Client: Which surface does this nanobody cover on the bacterial addiction module toxin RelE?

Target: MTMLSASPSIKPVVWIGSTKADLRNFPEEVKDSIGFALYVAQQGGKHADAKPLRGFGSAGVLEIVEDHDGDTYRAVYTVRLAGRVYVLHAFQKKSKTGIETPKAEINLIKSRLKRAEEEHAAWLERRKGTKEHG

Starting binder: QVQLVESGGGMVQPGGSLRLSCAASGFDFDDYFMSWVRRAPGKGPEWVSTITKSKKKKNYADSVKGRFTISRDNAKNTLYLQMNSLKPEDTALYYCAAGDWSEDEGHWGQGTQVTVSS

Backbone model:
């Protein structure tokens, strides 16, 4: 049996807004944990602790939560837009109260999800022009 | 120059075991997440398992949980996959991969073949 030597590829990450810079500012242990979840998503897997974000389940929006030194860090991303991982938000919840994501953060996630959907549609249109080779 | 070289594949009967190794060179192994990904005949790539840089967290595809164990030896720049209770559906070319959230591209080996048949 002749084996093909082509290696698989991973899904690119698309950072919406300031999300990459926001994540870069997290403590190293938090970046390791959240970055791990993103890398698993890029490989087509699902991190065991990634959960649907409440109110976004139909849109395939996932949240990973990491507690570190009494603070809570969250990253919000979606894998429903095929071929790419879109990071919609990364933030620290400084309050020790409330499990719920603050309303302001939810509104930002909604806005960025719309931006991600628009970016993805544009990307798909570009791919139609090259799909016989892509 | 970056290299990932898988080894340990072979033919085994259902219920058997194999241990895959992936030797890494040309980069700082400790700075990368490491994964196993497999490609069965006629199918696209399927993620199998990923391990963090610190070895503190490991994740597995549902199809291999309880049967496969990922590990890494950062002193030897080597990634491992212990595969137990092998099934015919585990037959695939197994790739070692390295990556990080801050980089656009990962690194891949050429794969080692695992064949499970009676």
């Amino acid at each position: 049996m002749t084996m093909l030597s082509a290696s698989p590829s991973i899904k690119p990450v698309v950072w919406i807004g300031s999300t990459k810079a926001d994540l870069r500012n997290f403590p190293e242990e938090v970046k390791d944990s959240i970055g791990f979840a993103l890398y698993v998503a890029q490989q087509g897997g699902k991190h065991a602790d990634a959960k649907p974000l409440r109110g976004f389940g139909s849109a395939g929006v996932l949240e990973i939560v990491e507690d570190h030194d009494g603070d809570t860090y969250r990253a919000v991303y979606t894998v429903r837009l095929a071929g790419r991982v879109y990071v919609l938000h990364a933030f620290q919840k400084k309050s020790k109260t409330g499990i719920e994501t603050p309303k302001a953060e939810i509104n930002l996630i909604k806005s960025r999800l719309k931006r991600a959907e628009e970016e993805h549609a544009a990307w798909l249109e570009r791919r139609k022009g090259t799909k016989e080779h892509g | 120059q970056v290299q990932l070289v898988e080894s340990g594949g072979g033919m085994v009967q259902p219920g058997g075991s194999l241990r895959l190794s992936c030797a890494a060179s040309g980069f700082d192994f400790d700075d990368y997440f490491m994964s196993w990904v497999r490609r069965a005949p006629g199918k696209g790539p399927e993620w199998v398992s990923t391990i963090t840089k610190s070895k503190k967290k490991k994740n597995y595809a549902d199809s291999v949980k309880g049967r496969f164990t990922i590990s890494r030896d950062n002193a030897k720049n080597t990634l491992y996959l212990q595969m137990n209770s092998l099934k015919p559906e585990d037959t695939a070319l197994y790739y070692c991969a390295a990556g990080d959230w801050s980089e656009d591209e990962g690194h891949w080996g050429q794969g080692t073949q695992v064949t499970v048949s009676s």

Consultant: Mainly the target helix bearing Phe36 and Tyr39, plus the loop around Pro8 and a patch near Leu23. Numbering is sequential along each chain, without an antibody scheme. Every structure and outcome here is a computed prediction, with no binding measurements behind it.

Client: What does K57R+N59Y do?

Consultant: It is predicted to destabilize the complex greatly. In CDR2, Arg57 keeps the lysine's polar links to target Ser33 and Glu66 but stops touching Phe36, while binder Tyr59 loses the asparagine's contact with target His47. Preserving charge is apparently not enough.

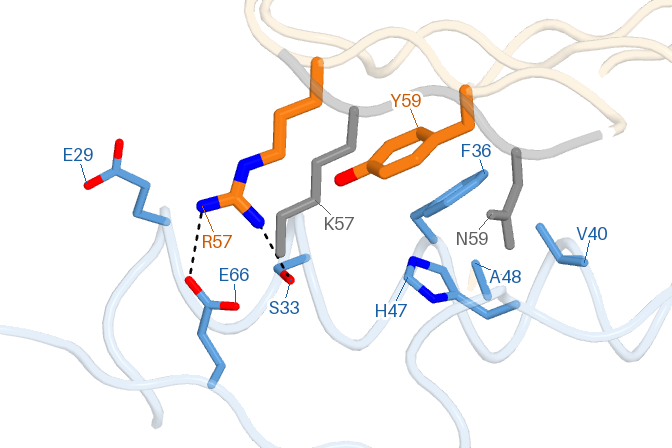
K57R+N59Y near target Phe36, His47 and Glu66, with old side chains gray, new ones orange and target residues blue. In every panel, a dashed line is a polar contact in that particular model; some don't hold up in repeat predictions, and the text doesn't count them.

Client: And S35I+D100S?

Consultant: Strong destabilization is predicted. Ile35 in CDR1 rests against target Tyr39, which the serine only grazes, but Ser100 in CDR3 makes no steady contact, and binder Trp101 loses target Trp15.

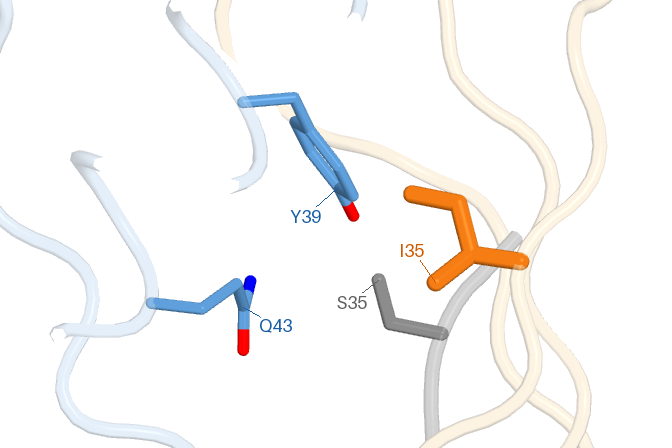
S35I beside target Tyr39 and Gln43.

Client: How about F33M+S35W, both in CDR1?

Consultant: This design is also predicted to destabilize the complex sharply. Binder Met33 keeps the phenylalanine's contacts except target Asp32. Binder Trp35 meets target Tyr39, but nearby contacts with Phe36 and Gln43 disappear, suggesting crowding.

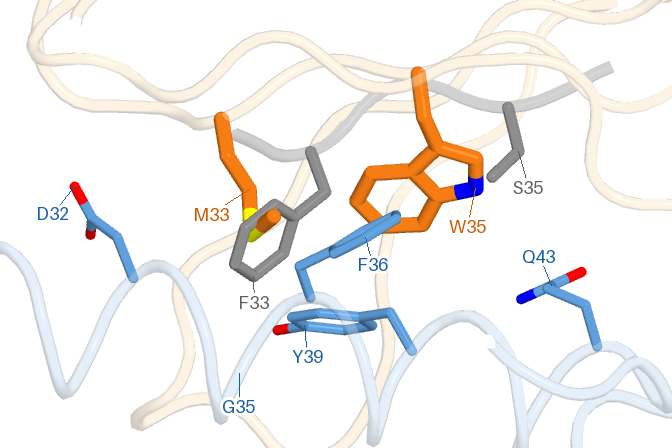
F33M+S35W with target Asp32, Phe36 and Tyr39.

Client: What happens with K53Y+G99V?

Consultant: The predicted complex is much less stable. Binder position 53 only brushes target Asp32 either way. Val99 in CDR3 gains packing against target Ile10 and Tyr39, yet binder Tyr95 and Trp101 lose target Pro8 and Arg24, respectively.

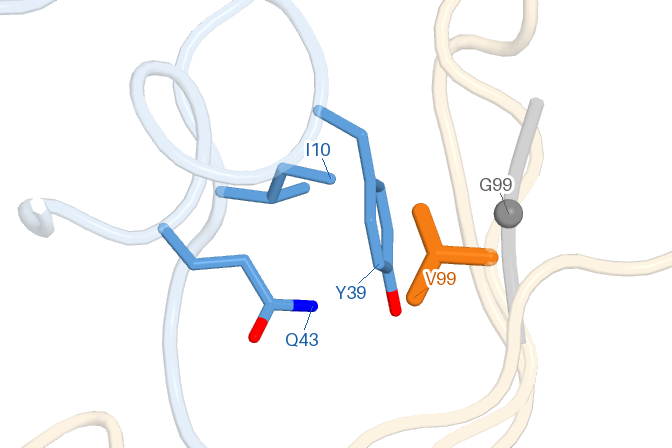
G99V near target Ile10 and Tyr39.

Client: And F33H+W101D?

Consultant: It is predicted to destabilize the complex severely, leaving no reliable placement for the binder. In the parent sequence, Phe33 covers the target helix, and Trp101 in CDR3 lies against target Trp15, Leu23 and Arg24. Smaller, polar replacements probably cannot supply that packing.

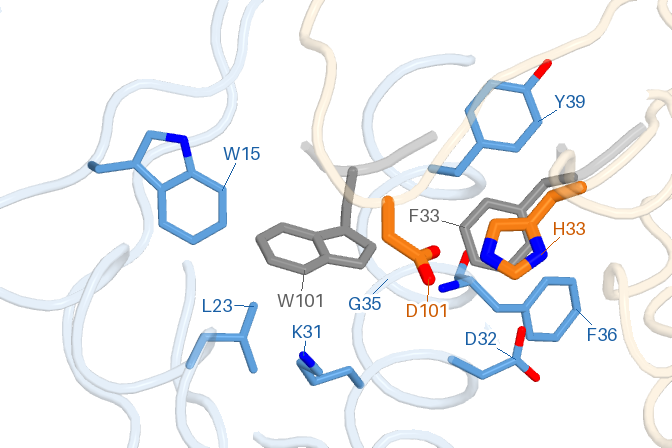
F33H+W101D with target Trp15, Leu23 and Phe36.

Client: What about I51V+A97F?

Consultant: Predicted stability falls. Val51 in CDR2 loses a faint touch on target Phe36, while Phe97 in CDR3 leans on target Tyr39. Binder Lys57 loses its hydrogen bond to target Ser33, though these contacts don't clearly explain the decline.

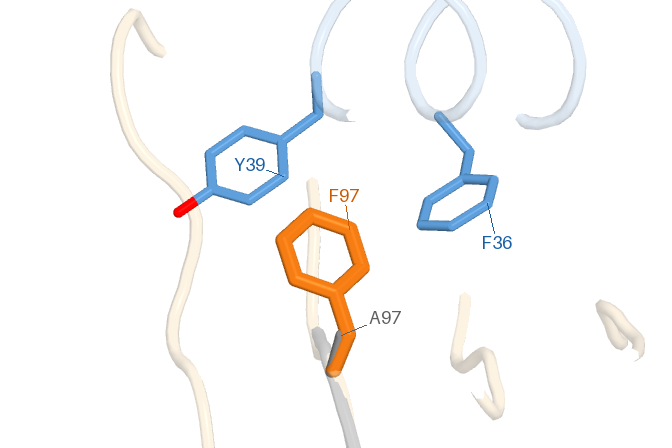
A97F near target Phe36 and Tyr39, with the old binder overlaid on the new pose.

Client: And F33K+W101T?

Consultant: A large destabilization is predicted. Both binder aromatics give way to polar side chains, presumably sacrificing hydrophobic burial, but the pose is too uncertain to assign new contacts.

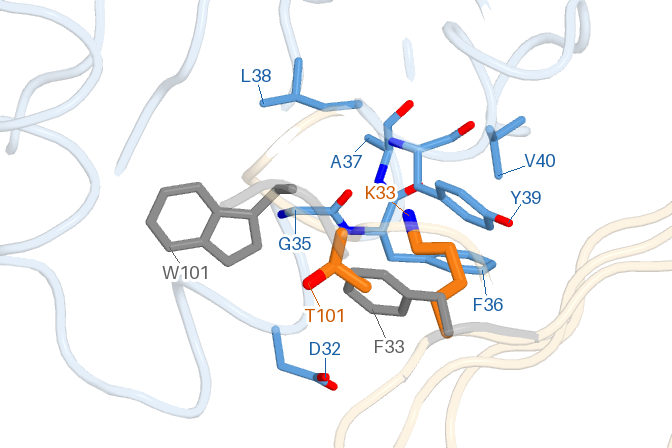
F33K+W101T overlaid on the earlier pose, near target Phe36 and Tyr39.

Client: How does F33P+S54G fare?

Consultant: It is predicted to destabilize the complex heavily, with no dependable pose. The binder gives up its Phe33 ring and Ser54's light touch on target Asp32. Proline and glycine may also alter loop shape.

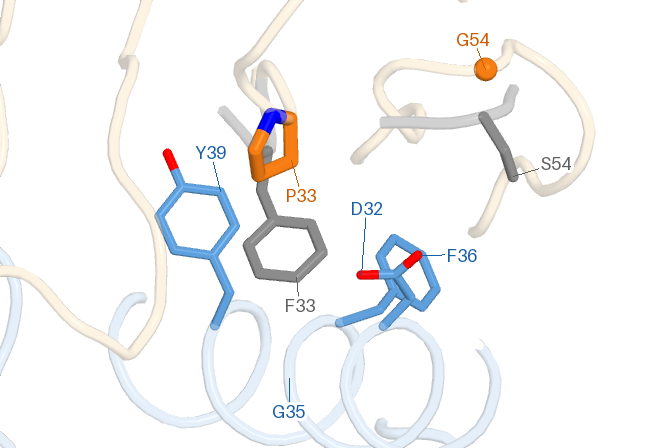
F33P+S54G beside target Asp32 and Phe36.

Client: What of S35Q+K53N?

Consultant: Again, predicted stability drops steeply, and the binder's position is unresolved. The original residues only skim target Tyr39, Gln43 and Asp32, so their contacts explain little. Glutamine may be too long for binder position 35.

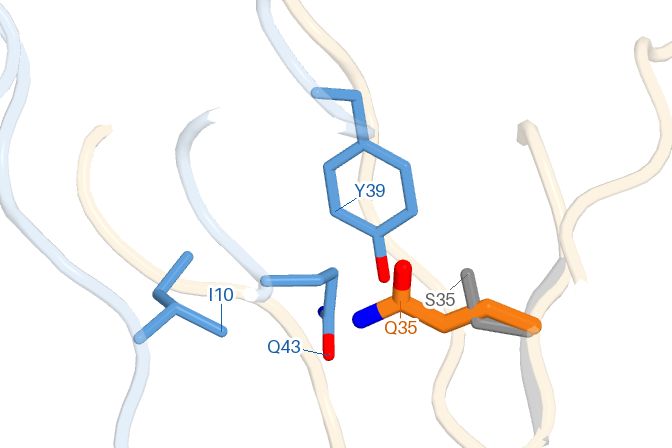
S35Q overlaid on the earlier pose, near target Tyr39 and Gln43.

Client: And A97G+G99W in CDR3?

Consultant: These substitutions are predicted to destabilize the complex. Binder Gly97 has no steady partner, and Trp99 lies against target Tyr39. The pose shifts, perhaps to accommodate the ring, and framework Tyr95 leaves target Pro8.

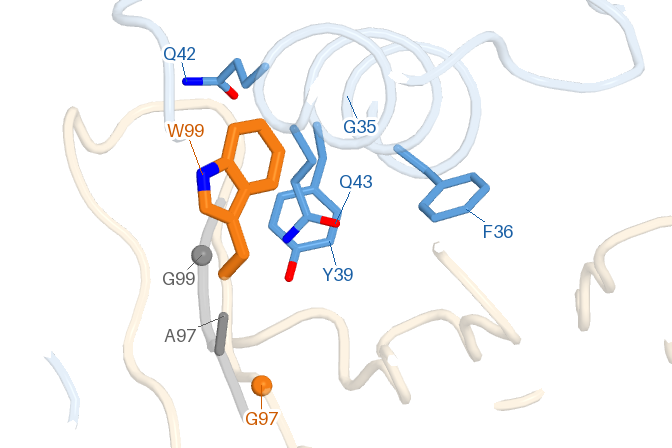
A97G+G99W with target Tyr39, Gln42 and Gln43.

Client: What does T52S+G99K do?

Consultant: It is predicted to stabilize the complex, and becomes the parent sequence. Ser52 in CDR2 retains target Phe36. Binder Lys99 packs against target Ile10 and Tyr39, probably through its long hydrocarbon stem, where glycine offers almost nothing. Binder Ser35 and Thr50 gain hydrogen bonds to target Gln43, as framework Arg39 does to target Ala6's backbone. Neither substitution can be credited alone.

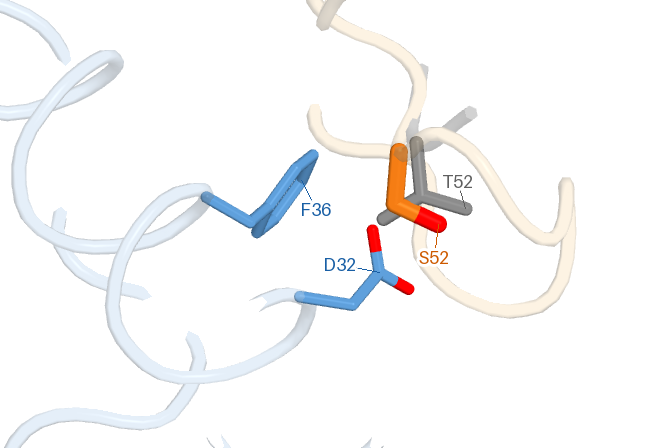
T52S beside target Asp32 and Phe36.

Client: How about F33N+K55G?

Consultant: Predicted stability is essentially unchanged, so the parent sequence stays. Binder Asn33 keeps target Phe36 and Tyr39 but loses Asp32 and Gly35, while binder position 55 has no steady contact either way. A ring at 33 therefore seems dispensable in this background.

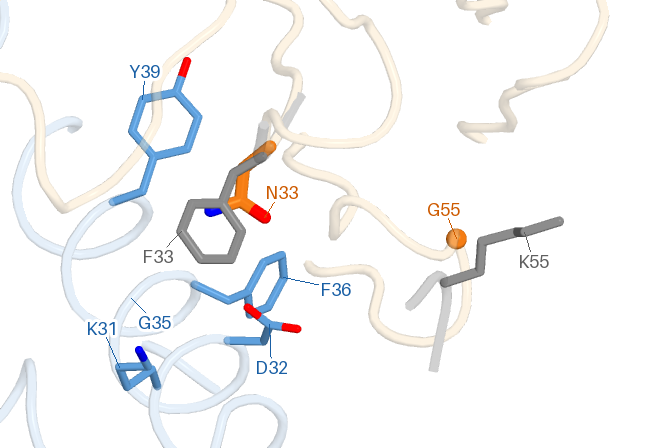
F33N+K55G near target Asp32, Phe36 and Tyr39.

Client: And S35Y+K53Q?

Consultant: The design is predicted to destabilize the complex greatly, and no trustworthy pose emerges. In the parent sequence, Ser35 hydrogen-bonds to target Gln43, and Lys53's backbone to target Asp32. Tyrosine plausibly overfills the serine's space, although the other substitution may contribute.

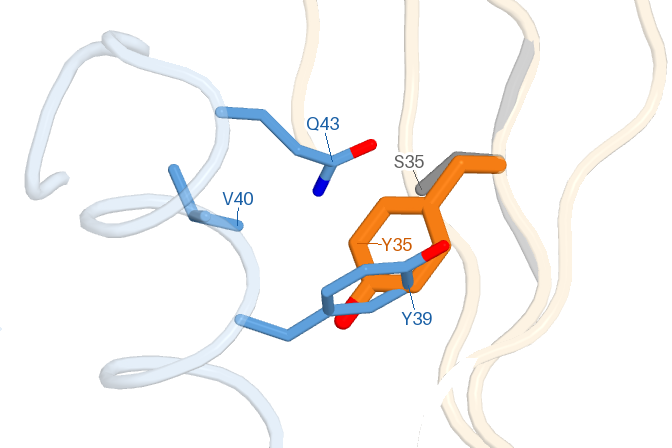
S35Y overlaid on the earlier pose, near target Tyr39 and Gln43.

Client: What happens with S52N+S102T?

Consultant: The predicted effect is neutral, and neither substitution is kept. Binder Asn52 gains a hydrogen bond to target Asp32 as binder Ser54 loses one, possibly an even trade. Thr102 in CDR3 keeps the backbone hydrogen bond to target Lys20.

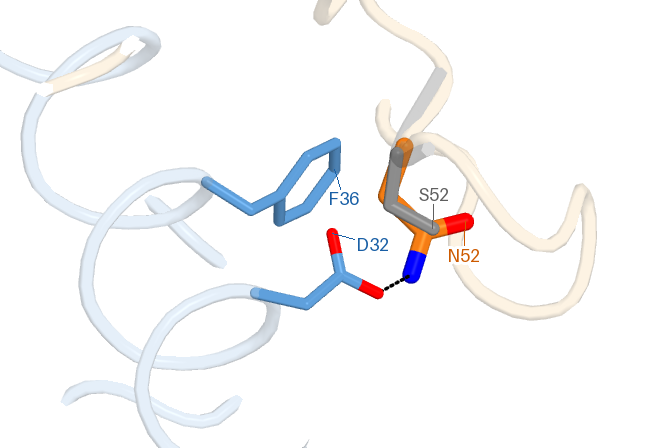
S52N beside target Asp32 and Phe36.

Client: And K57Y+S102D?

Consultant: This pair is predicted to stabilize the complex and is carried forward. Binder Tyr57 trades the lysine's salt bridge with target Asp49 for packing against His47 and a hydrogen bond to Glu66, retaining Ser33 and Phe36. A ring with a hydroxyl seems to suit this mixed aromatic and acidic patch. Binder Asp102 keeps the backbone bond to target Lys20 and may complement its charge, so either substitution could be responsible.

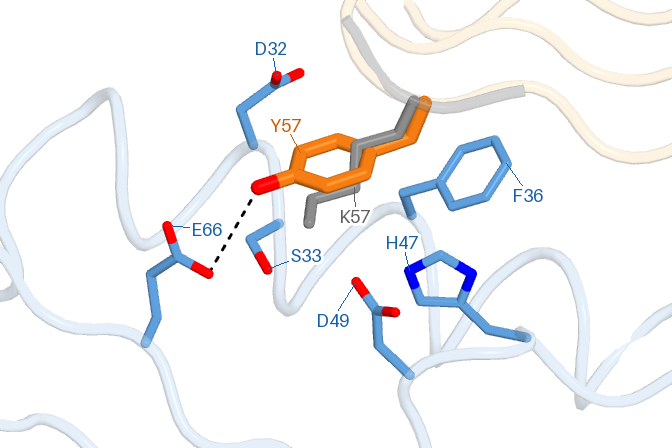
K57Y with target Phe36, His47 and Glu66.

Client: Which design is best overall?

Consultant: T52S+K57Y+G99K+S102D, predicted to form a far more stable complex than the starting binder.

Sequence: QVQLVESGGGMVQPGGSLRLSCAASGFDFDDYFMSWVRRAPGKGPEWVSTISKSKKYKNYADSVKGRFTISRDNAKNTLYLQMNSLKPEDTALYYCAAKDWDEDEGHWGQGTQVTVSS

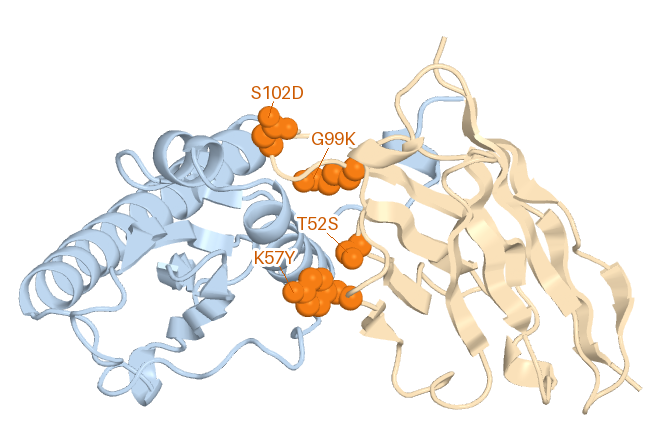
The whole final complex, target pale blue and binder pale orange, with substituted side chains as orange spheres.

Client: So what does this target want from a binder?

Consultant: The predictions favor covering target Phe36 and Tyr39, with hydrogen bonds around them. On the binder, that means phenylalanine at 33, with asparagine tolerated, and small hydroxyl side chains at 35 and 50 facing target Gln43. Binder Trp101 covers the patch around target Leu23, while framework Val37, Pro45 and Trp108 provide nonpolar cover for target Pro8. The predictions also favor binder Lys99 together with Ser52, and Tyr57 together with Asp102.

They disfavor enlarging binder Ser35, replacing Lys53, putting small polar residues at 101, or placing valine or tryptophan at 99. Each warning comes from paired substitutions, so individual blame remains an inference.